User: An arginine stands out in this site on the protease complex subunit PrcB family protein from Marinobacter, at the end of a target helix and flanked by alanine and glycine. How does my 85-residue minibinder meet it?

Target: MIHWLRVKGLTASILVIATTLTACAGSRDQGAADGPTARQVTAASQCGFTEPGLLYMDSRQRLEEVTGARGMNLTAMEDHDFTNEHLLLVAAGRKPTGGYGVALDSSRLEGGVLKLTMTLRTPSPDQMVTQALTSPCAVVAVIAEGWETVHVTGPGLPDLSLER

Starting binder: SDEEKIEELLERVRESLENGEDPEEVIKDFRERLKEIWDRAKDKERARKIFFKEFAKYKEFIQKKLTQEQFMKFLDVITDIVLNQ

Computed backbone of the complex, before any changes:
């Protein structure tokens, strides 16, 4: 899949913001593998994608268009500042049950390529899961500058790429 | 205008589904016609804003006429053509 988005951002600086606030602030499995070039913002089980794919969002308007069309909850991204970090949605596609999840493992910037390692967790054999179709994804904040291509690889996901 | 073309396309989808046409064929036709509009649009950012303004008028009807999987396929078309270009 080759789709190109036009992105203009201010000079990039990544700040890794680790919040240790109590879970009543909306908390998190995010950030388990955060680094200076990327951090996981949220994950969801119903993102509305039939196939694995990437979707890049460089503005609040674009975020609202994506999430509104798919009925996604914006709470984790309500105050996102697009100046130095943009958002990348990483979709795993359709899954037969609940219990799947997408998580960021690590990130690095190499020669204009933003490389993300991500894992699709699968339900364990003993896990009780909903018997309904799901469409899991993660939203990752990525450095706004310094790359032209994003590569996502890792266990359970096909290799995905996006050039901007 | 791009607004007229987009509205006509979404109305075509609505009418086709209302008339009981095969949803898989309706989605295929939607993809082909949306791509034609997008390839010719001179200002894709403006076209995108117009698309989502018009789509809001049709979303509930279209979603009701499709299975969950079919609606996800419909949204994938929008993602591929409108959001990732």
């Amino acid at each position: 899949m080759i789709h190109w988005l036009r992105v203009k951002g201010l000079t990039a600086s990544i700040l890794v913001i680790a919040t240790t606030l109590t879970a009543c602030a909306g908390s998190r499995d995010q950030g388990a593998a955060d680094g200076p070039t990327a951090r996981q913002v949220t994950a969801a089980s119903q993102c509305g994608f039939t196939e694995p794919g990437l979707l890049y969002m460089d503005s609040r308007q674009r975020l609202e268009e994506v999430t509104g069309a798919r009925g996604m909850n914006l709470t984790a991204m309500e105050d996102h500042d697009f100046t130095n970090e943009h958002l990348l949605l990483v979709a795993a596609g359709r899954k037969p049950t609940g219990g799947y999840g997408v998580a960021l493992d690590s990130s690095r910037l190499e020669g204009g390529v933003l490389k993300l390692t991500m894992t699709l967790r699968t339900p364990s054999p003993d896990q009780m899961v909903t018997q309904a179709l799901t469409s899991p994804c993660a939203v990752v904040a990525v450095i706004a500058e310094g790359w032209e291509t994003v590569h996502v690889t890792g266990p359970g996901l096909p290799d995905l790429s996006l050039e901007r | 205008s791009d607004e007229e073309k987009i509205e006509e396309l979404l109305e075509r989808v609505r009418e086709s589904l209302e008339n009981g046409e095969d949803p898989e064929e309706v989605i295929k036709d939607f993809r082909e016609r949306l791509k034609e509009i997008w390839d010719r649009a001179k200002d894709k950012e403006r076209a995108r804003k117009i698309f989502f303004k018009e789509f809001a008028k049709y979303k509930e009807f279209i979603q009701k006429k499709l299975t969950q999987e079919q609606f996800m396929k419909f949204l994938d078309v929008i993602t591929d053509i409108v959001l990732n270009q």

Expert: That arginine, target R70, forms a salt bridge with D76 and a hydrogen bond with T79, both on binder helix 4. Binder helix 3 lies along the target helix leading up to it. The structures and all effects on binding are a prediction model's presumably sensible guesses, not measurements.

User: With the best design so far as the template, what does F52L do?

Expert: The modelled interaction gets much stronger, and this mutant becomes the template. On helix 3, leucine rests against target E65 as phenylalanine does. Binder N84 gains a hydrogen bond to the target Y56 backbone, while some packing on target Q61 and A69 disappears. The smaller side chain may let the binder settle better.

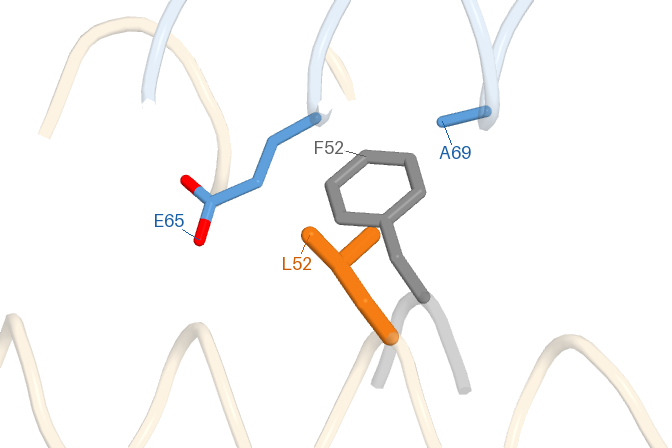
F52L is shown near target E65 and A69, with the old side chain gray, the new one orange and target residues blue. Only one of the repeated predictions is pictured each time, with dashes for its possible hydrogen bonds; the text follows the consensus of the predictions, so the two can differ.

User: What about R48G with E69Y?

Expert: The pair is predicted to be very damaging. In the template, binder R48 and E69 form salt bridges with target E65 and R94, respectively. The mutant has no reliable placement. Losing both charges could explain that, as could glycine loosening helix 3, but neither mutation is isolated.

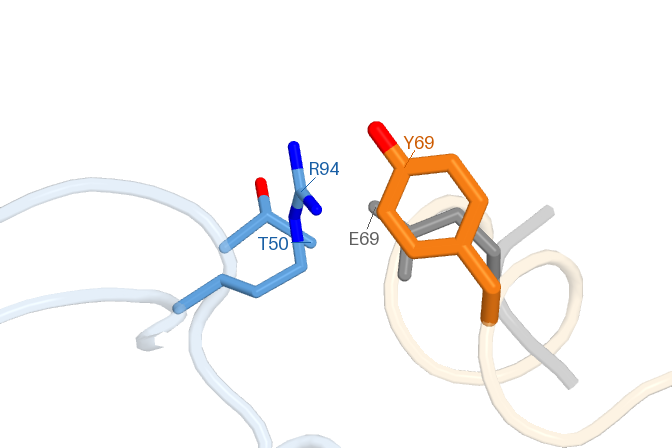
E69Y is shown with target T50 and R94.

User: And T79S?

Expert: It is predicted to be tolerated, with essentially no change, so the template stays. Serine keeps the hydrogen bond to target R70 but gives up threonine's packing against target L55, suggesting that the methyl group contributes little.

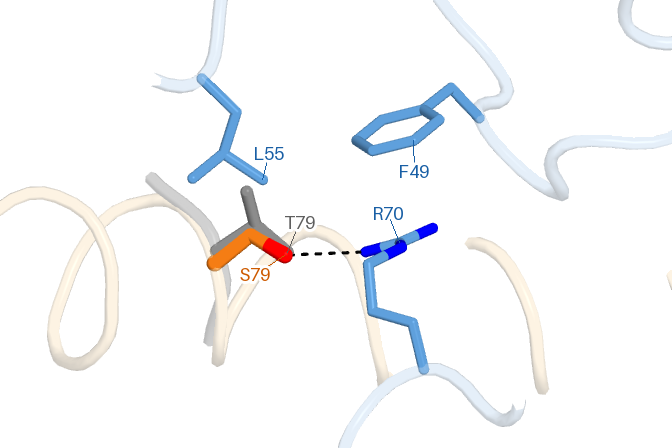
T79S appears beside target F49, L55 and R70.

User: How does L52Y fare?

Expert: It underperforms badly in silico. Tyrosine still touches target E65, and binder L75 and L83 add packing. However, binder K59 loses its hydrogen bonds to the backbone of target G68 and A69, as does binder N84 with target L54. An aromatic ring here may be too bulky for those bonds to form well.

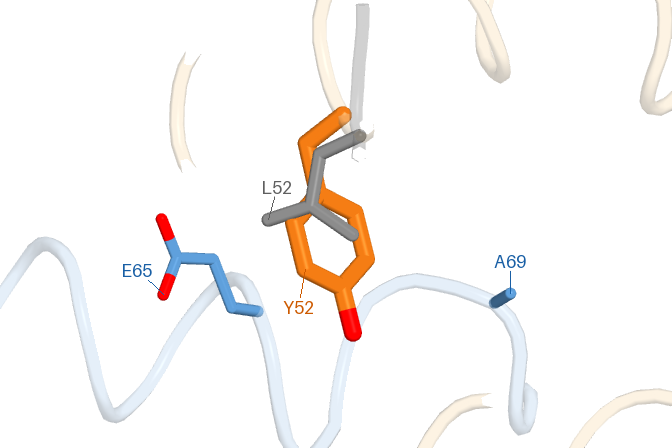
L52Y is drawn with target E65 and A69.

User: What happens with L75Q?

Expert: The calculation strongly disfavors it. On helix 4, glutamine keeps leucine's contacts with target R70 and adds hydrogen bonds to the target backbone at A69 and R70. Despite extra packing elsewhere, binder K59 loses its bond to target A69, and binder N84 its bond to target Y56. The new amide may compete with the lysine.

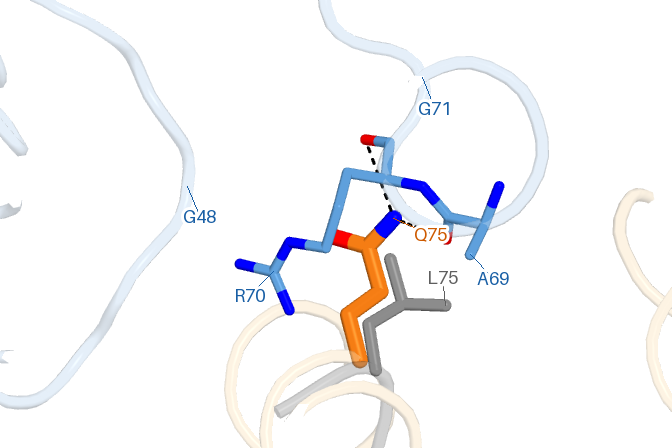
L75Q sits among target G48, A69, R70 and G71.

User: And T79R?

Expert: This is predicted to destabilize the complex greatly. Threonine fits against target L55 and R70, whereas the arginine mutant finds no dependable binding arrangement. Since serine is tolerated, a long, positive side chain probably crowds the spot and repels target R70.

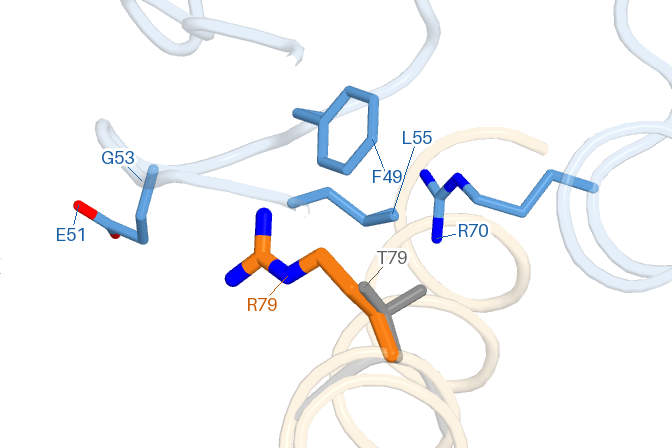
T79R is overlaid on the template's pose near target F49, E51, G53, L55 and R70.

User: What does D80A do?

Expert: It outperforms the template in silico and is carried forward. Neither residue at this helix 4 position touches the target consistently, so contacts do not explain the gain. Alanine's greater tendency to form helices is one possibility.

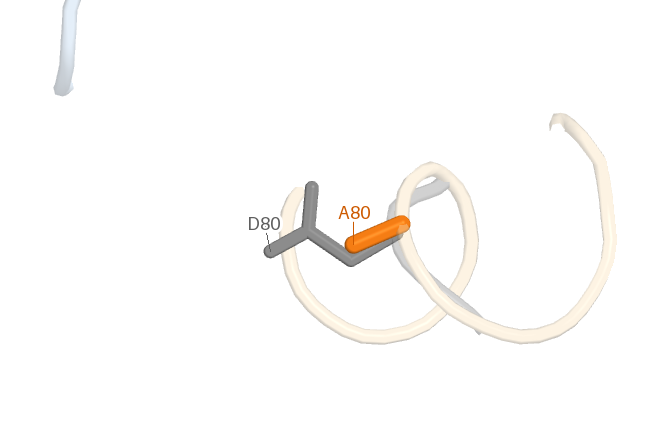
D80A is shown with no target residue close enough to draw.

User: How about N84E?

Expert: The modelled interaction gets far weaker. In the loop after helix 4, asparagine hydrogen-bonds to the backbone of target strand residues L54 and Y56. Glutamate only grazes target L54, L55, R62 and L162. An amide can both donate and accept hydrogen bonds, which probably suits this backbone better than a carboxylate that only accepts.

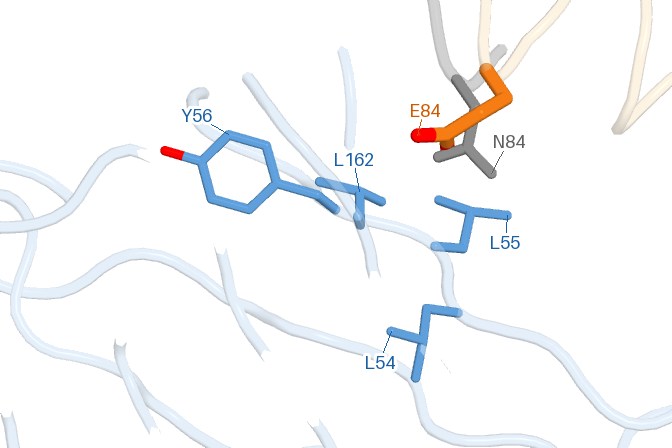
N84E appears with target L54, L55, Y56 and L162.

User: And Q70E together with M72N?

Expert: The pair is predicted to be advantageous, and both helix 4 mutations join the template. Binder position 70 makes no lasting target contact before or after. At 72, methionine touches target loop residues G48 and T50, while asparagine touches only G48. That does not explain the gain, and neither mutation can take the credit alone.

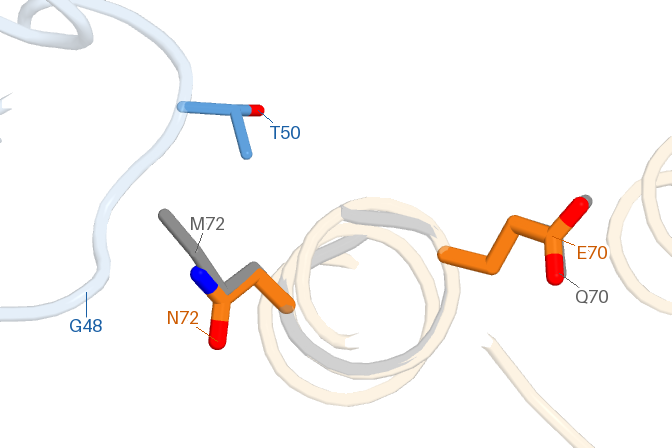
M72N and Q70E are shown with target G48 and T50, the old binder overlaid on the new pose.

User: What about E45D with R48Y?

Expert: This mutant underperforms in silico. On helix 3, binder E45 brushes target Q61 and R62, while aspartate makes no consistent contact. Tyrosine at 48 preserves the packing on target R62 and E65 but replaces the E65 salt bridge with a hydrogen bond. The lost charge pairing may matter, though the two effects cannot be separated.

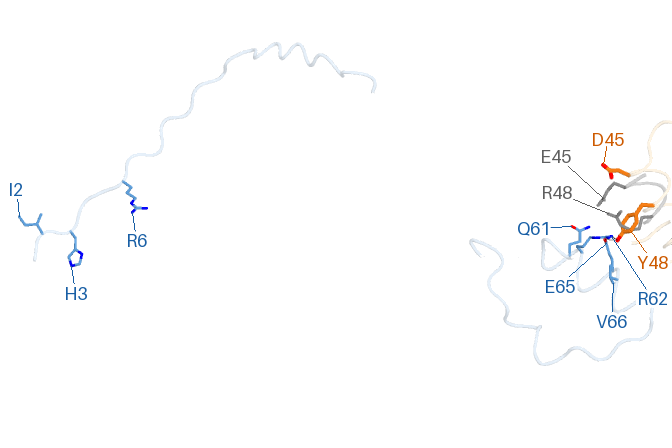
R48Y and E45D are drawn with target I2, H3, R6, Q61, R62, E65 and V66.

User: And R48V with D76N?

Expert: Together they are predicted to destabilize the complex severely. Valine hardly reaches target E65. Asparagine at 76 still hydrogen-bonds to target T50 and picks up target G48 and F49, but holds target R70 by a hydrogen bond instead of a salt bridge. Each mutation removes a charge pairing, and either or both could be responsible.

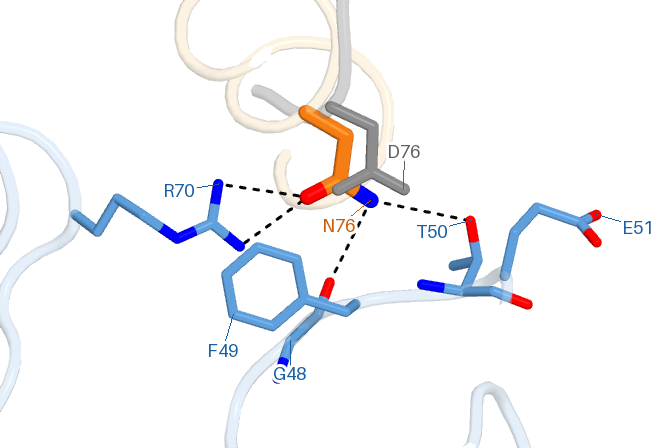
D76N is shown beside target G48, F49, T50, E51 and R70.

User: How does L52Y fare on the current template?

Expert: Again the calculation heavily disfavors it. Contact with target E65 remains, but the binder shifts. Binder K59 and L75 now lean on target A69, while K59 loses its bonds to the target G68 and A69 backbone. The recurrence supports the idea that the ring is too large.

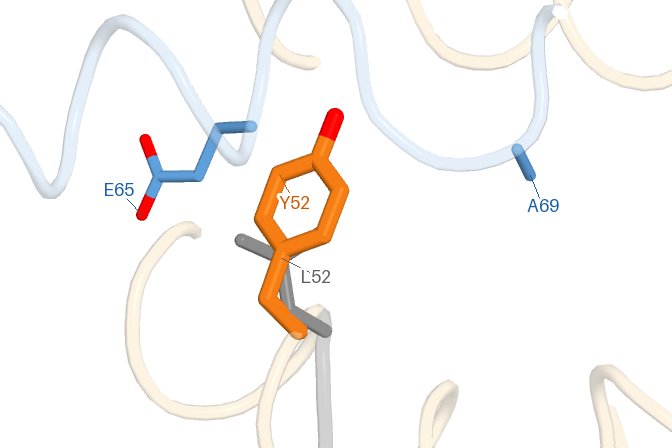
L52Y appears next to target E65 and A69.

User: What do D76H and T79V do together?

Expert: They are predicted to be highly damaging. Binder D76 normally bonds to target T50 and R70, and T79 also bonds to that arginine. The mutant cannot be placed with confidence. Removing both the carboxylate and the hydroxyl plausibly leaves target R70 without suitable partners, though each mutation's share is unknown.

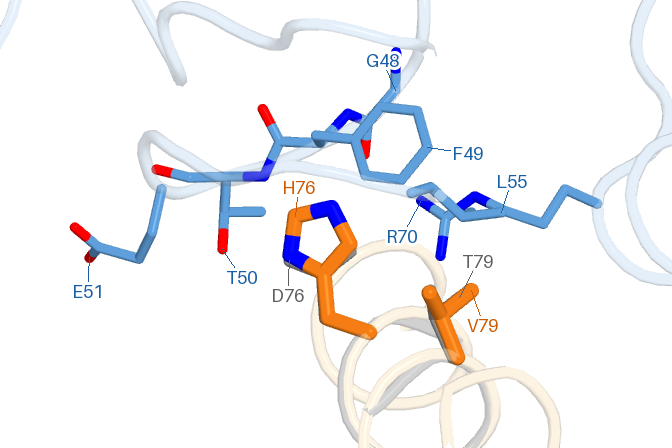
D76H and T79V are overlaid on the template's pose with target G48, F49, T50, E51, L55 and R70.

User: How about E45S with L75Y?

Expert: The modelled interaction gets much weaker. Serine loses glutamate's faint contacts with target Q61 and R62. Leucine at 75 lies against target R70, while tyrosine also reaches target A69 and hydrogen-bonds to the target E65 backbone. The binder moves, losing K59's bonds to the target backbone and L83's packing on target V66. Tyrosine's bulk seems the likelier cause, but it is not tested alone.

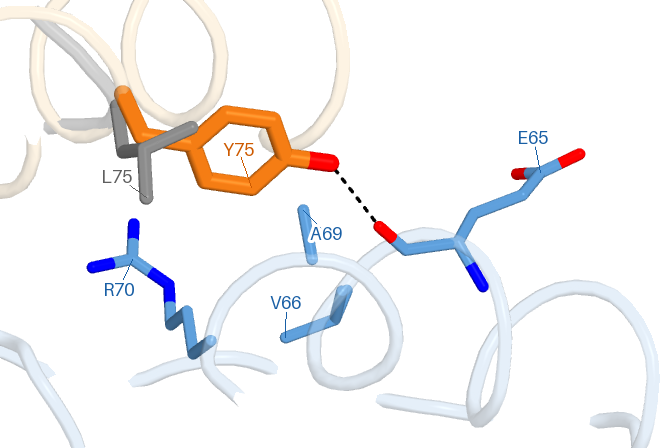
L75Y is drawn with target E65, V66, A69 and R70.

User: And K59H with L83Y?

Expert: This mutant underperforms in silico by a wide margin. In the template, binder K59 bonds to the backbone of target G68 and A69, and binder L83 nestles against target V66. No trustworthy arrangement emerges for the mutant. Histidine may be too short, tyrosine too large, or both.

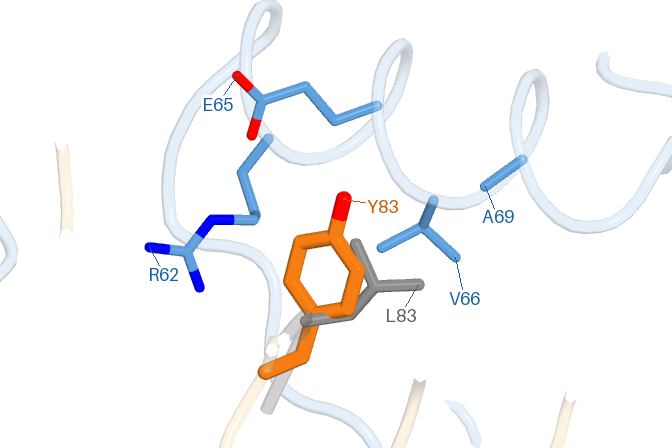
L83Y is overlaid on the template's pose near target R62, E65, V66 and A69.

User: Which design is best overall?

Expert: The one carrying F52L, Q70E, M72N and D80A, which far outperforms the start in silico and has a confidently predicted interface.

Final binder: SDEEKIEELLERVRESLENGEDPEEVIKDFRERLKEIWDRAKDKERARKIFLKEFAKYKEFIQKKLTQEEFNKFLDVITAIVLNQ

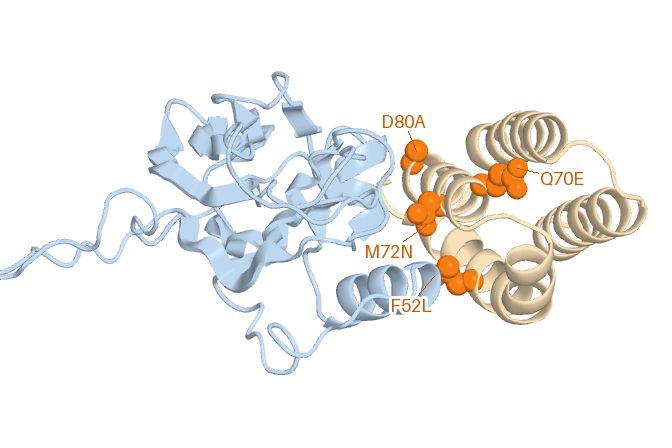
The whole final complex is shown with the target pale blue, the binder pale orange and side chains that differ from the start as orange spheres.

User: What does this target want from a binder?

Expert: The predictions favor complementary charges: binder D76 facing target R70, binder R48 facing target E65, and binder E69 facing target R94, although that evidence comes from paired mutations. They also favor hydrogen bonds to the target backbone, from binder K59 at the helix end and binder N84 along the strand.

Elsewhere on the binder, they favor leucine at 52 and 75, probably also at 83, and a small hydroxyl side chain at 79. Alanine at 80 and the pair E70 and N72 are favored for reasons the contacts leave open.

The calculation argues against aromatics at binder position 52, glutamine at 75, arginine at 79 and glutamate at 84, and less certainly against tyrosine at 75 or 83. Added packing is not predicted to make up for losing the hydrogen bonds to the target backbone.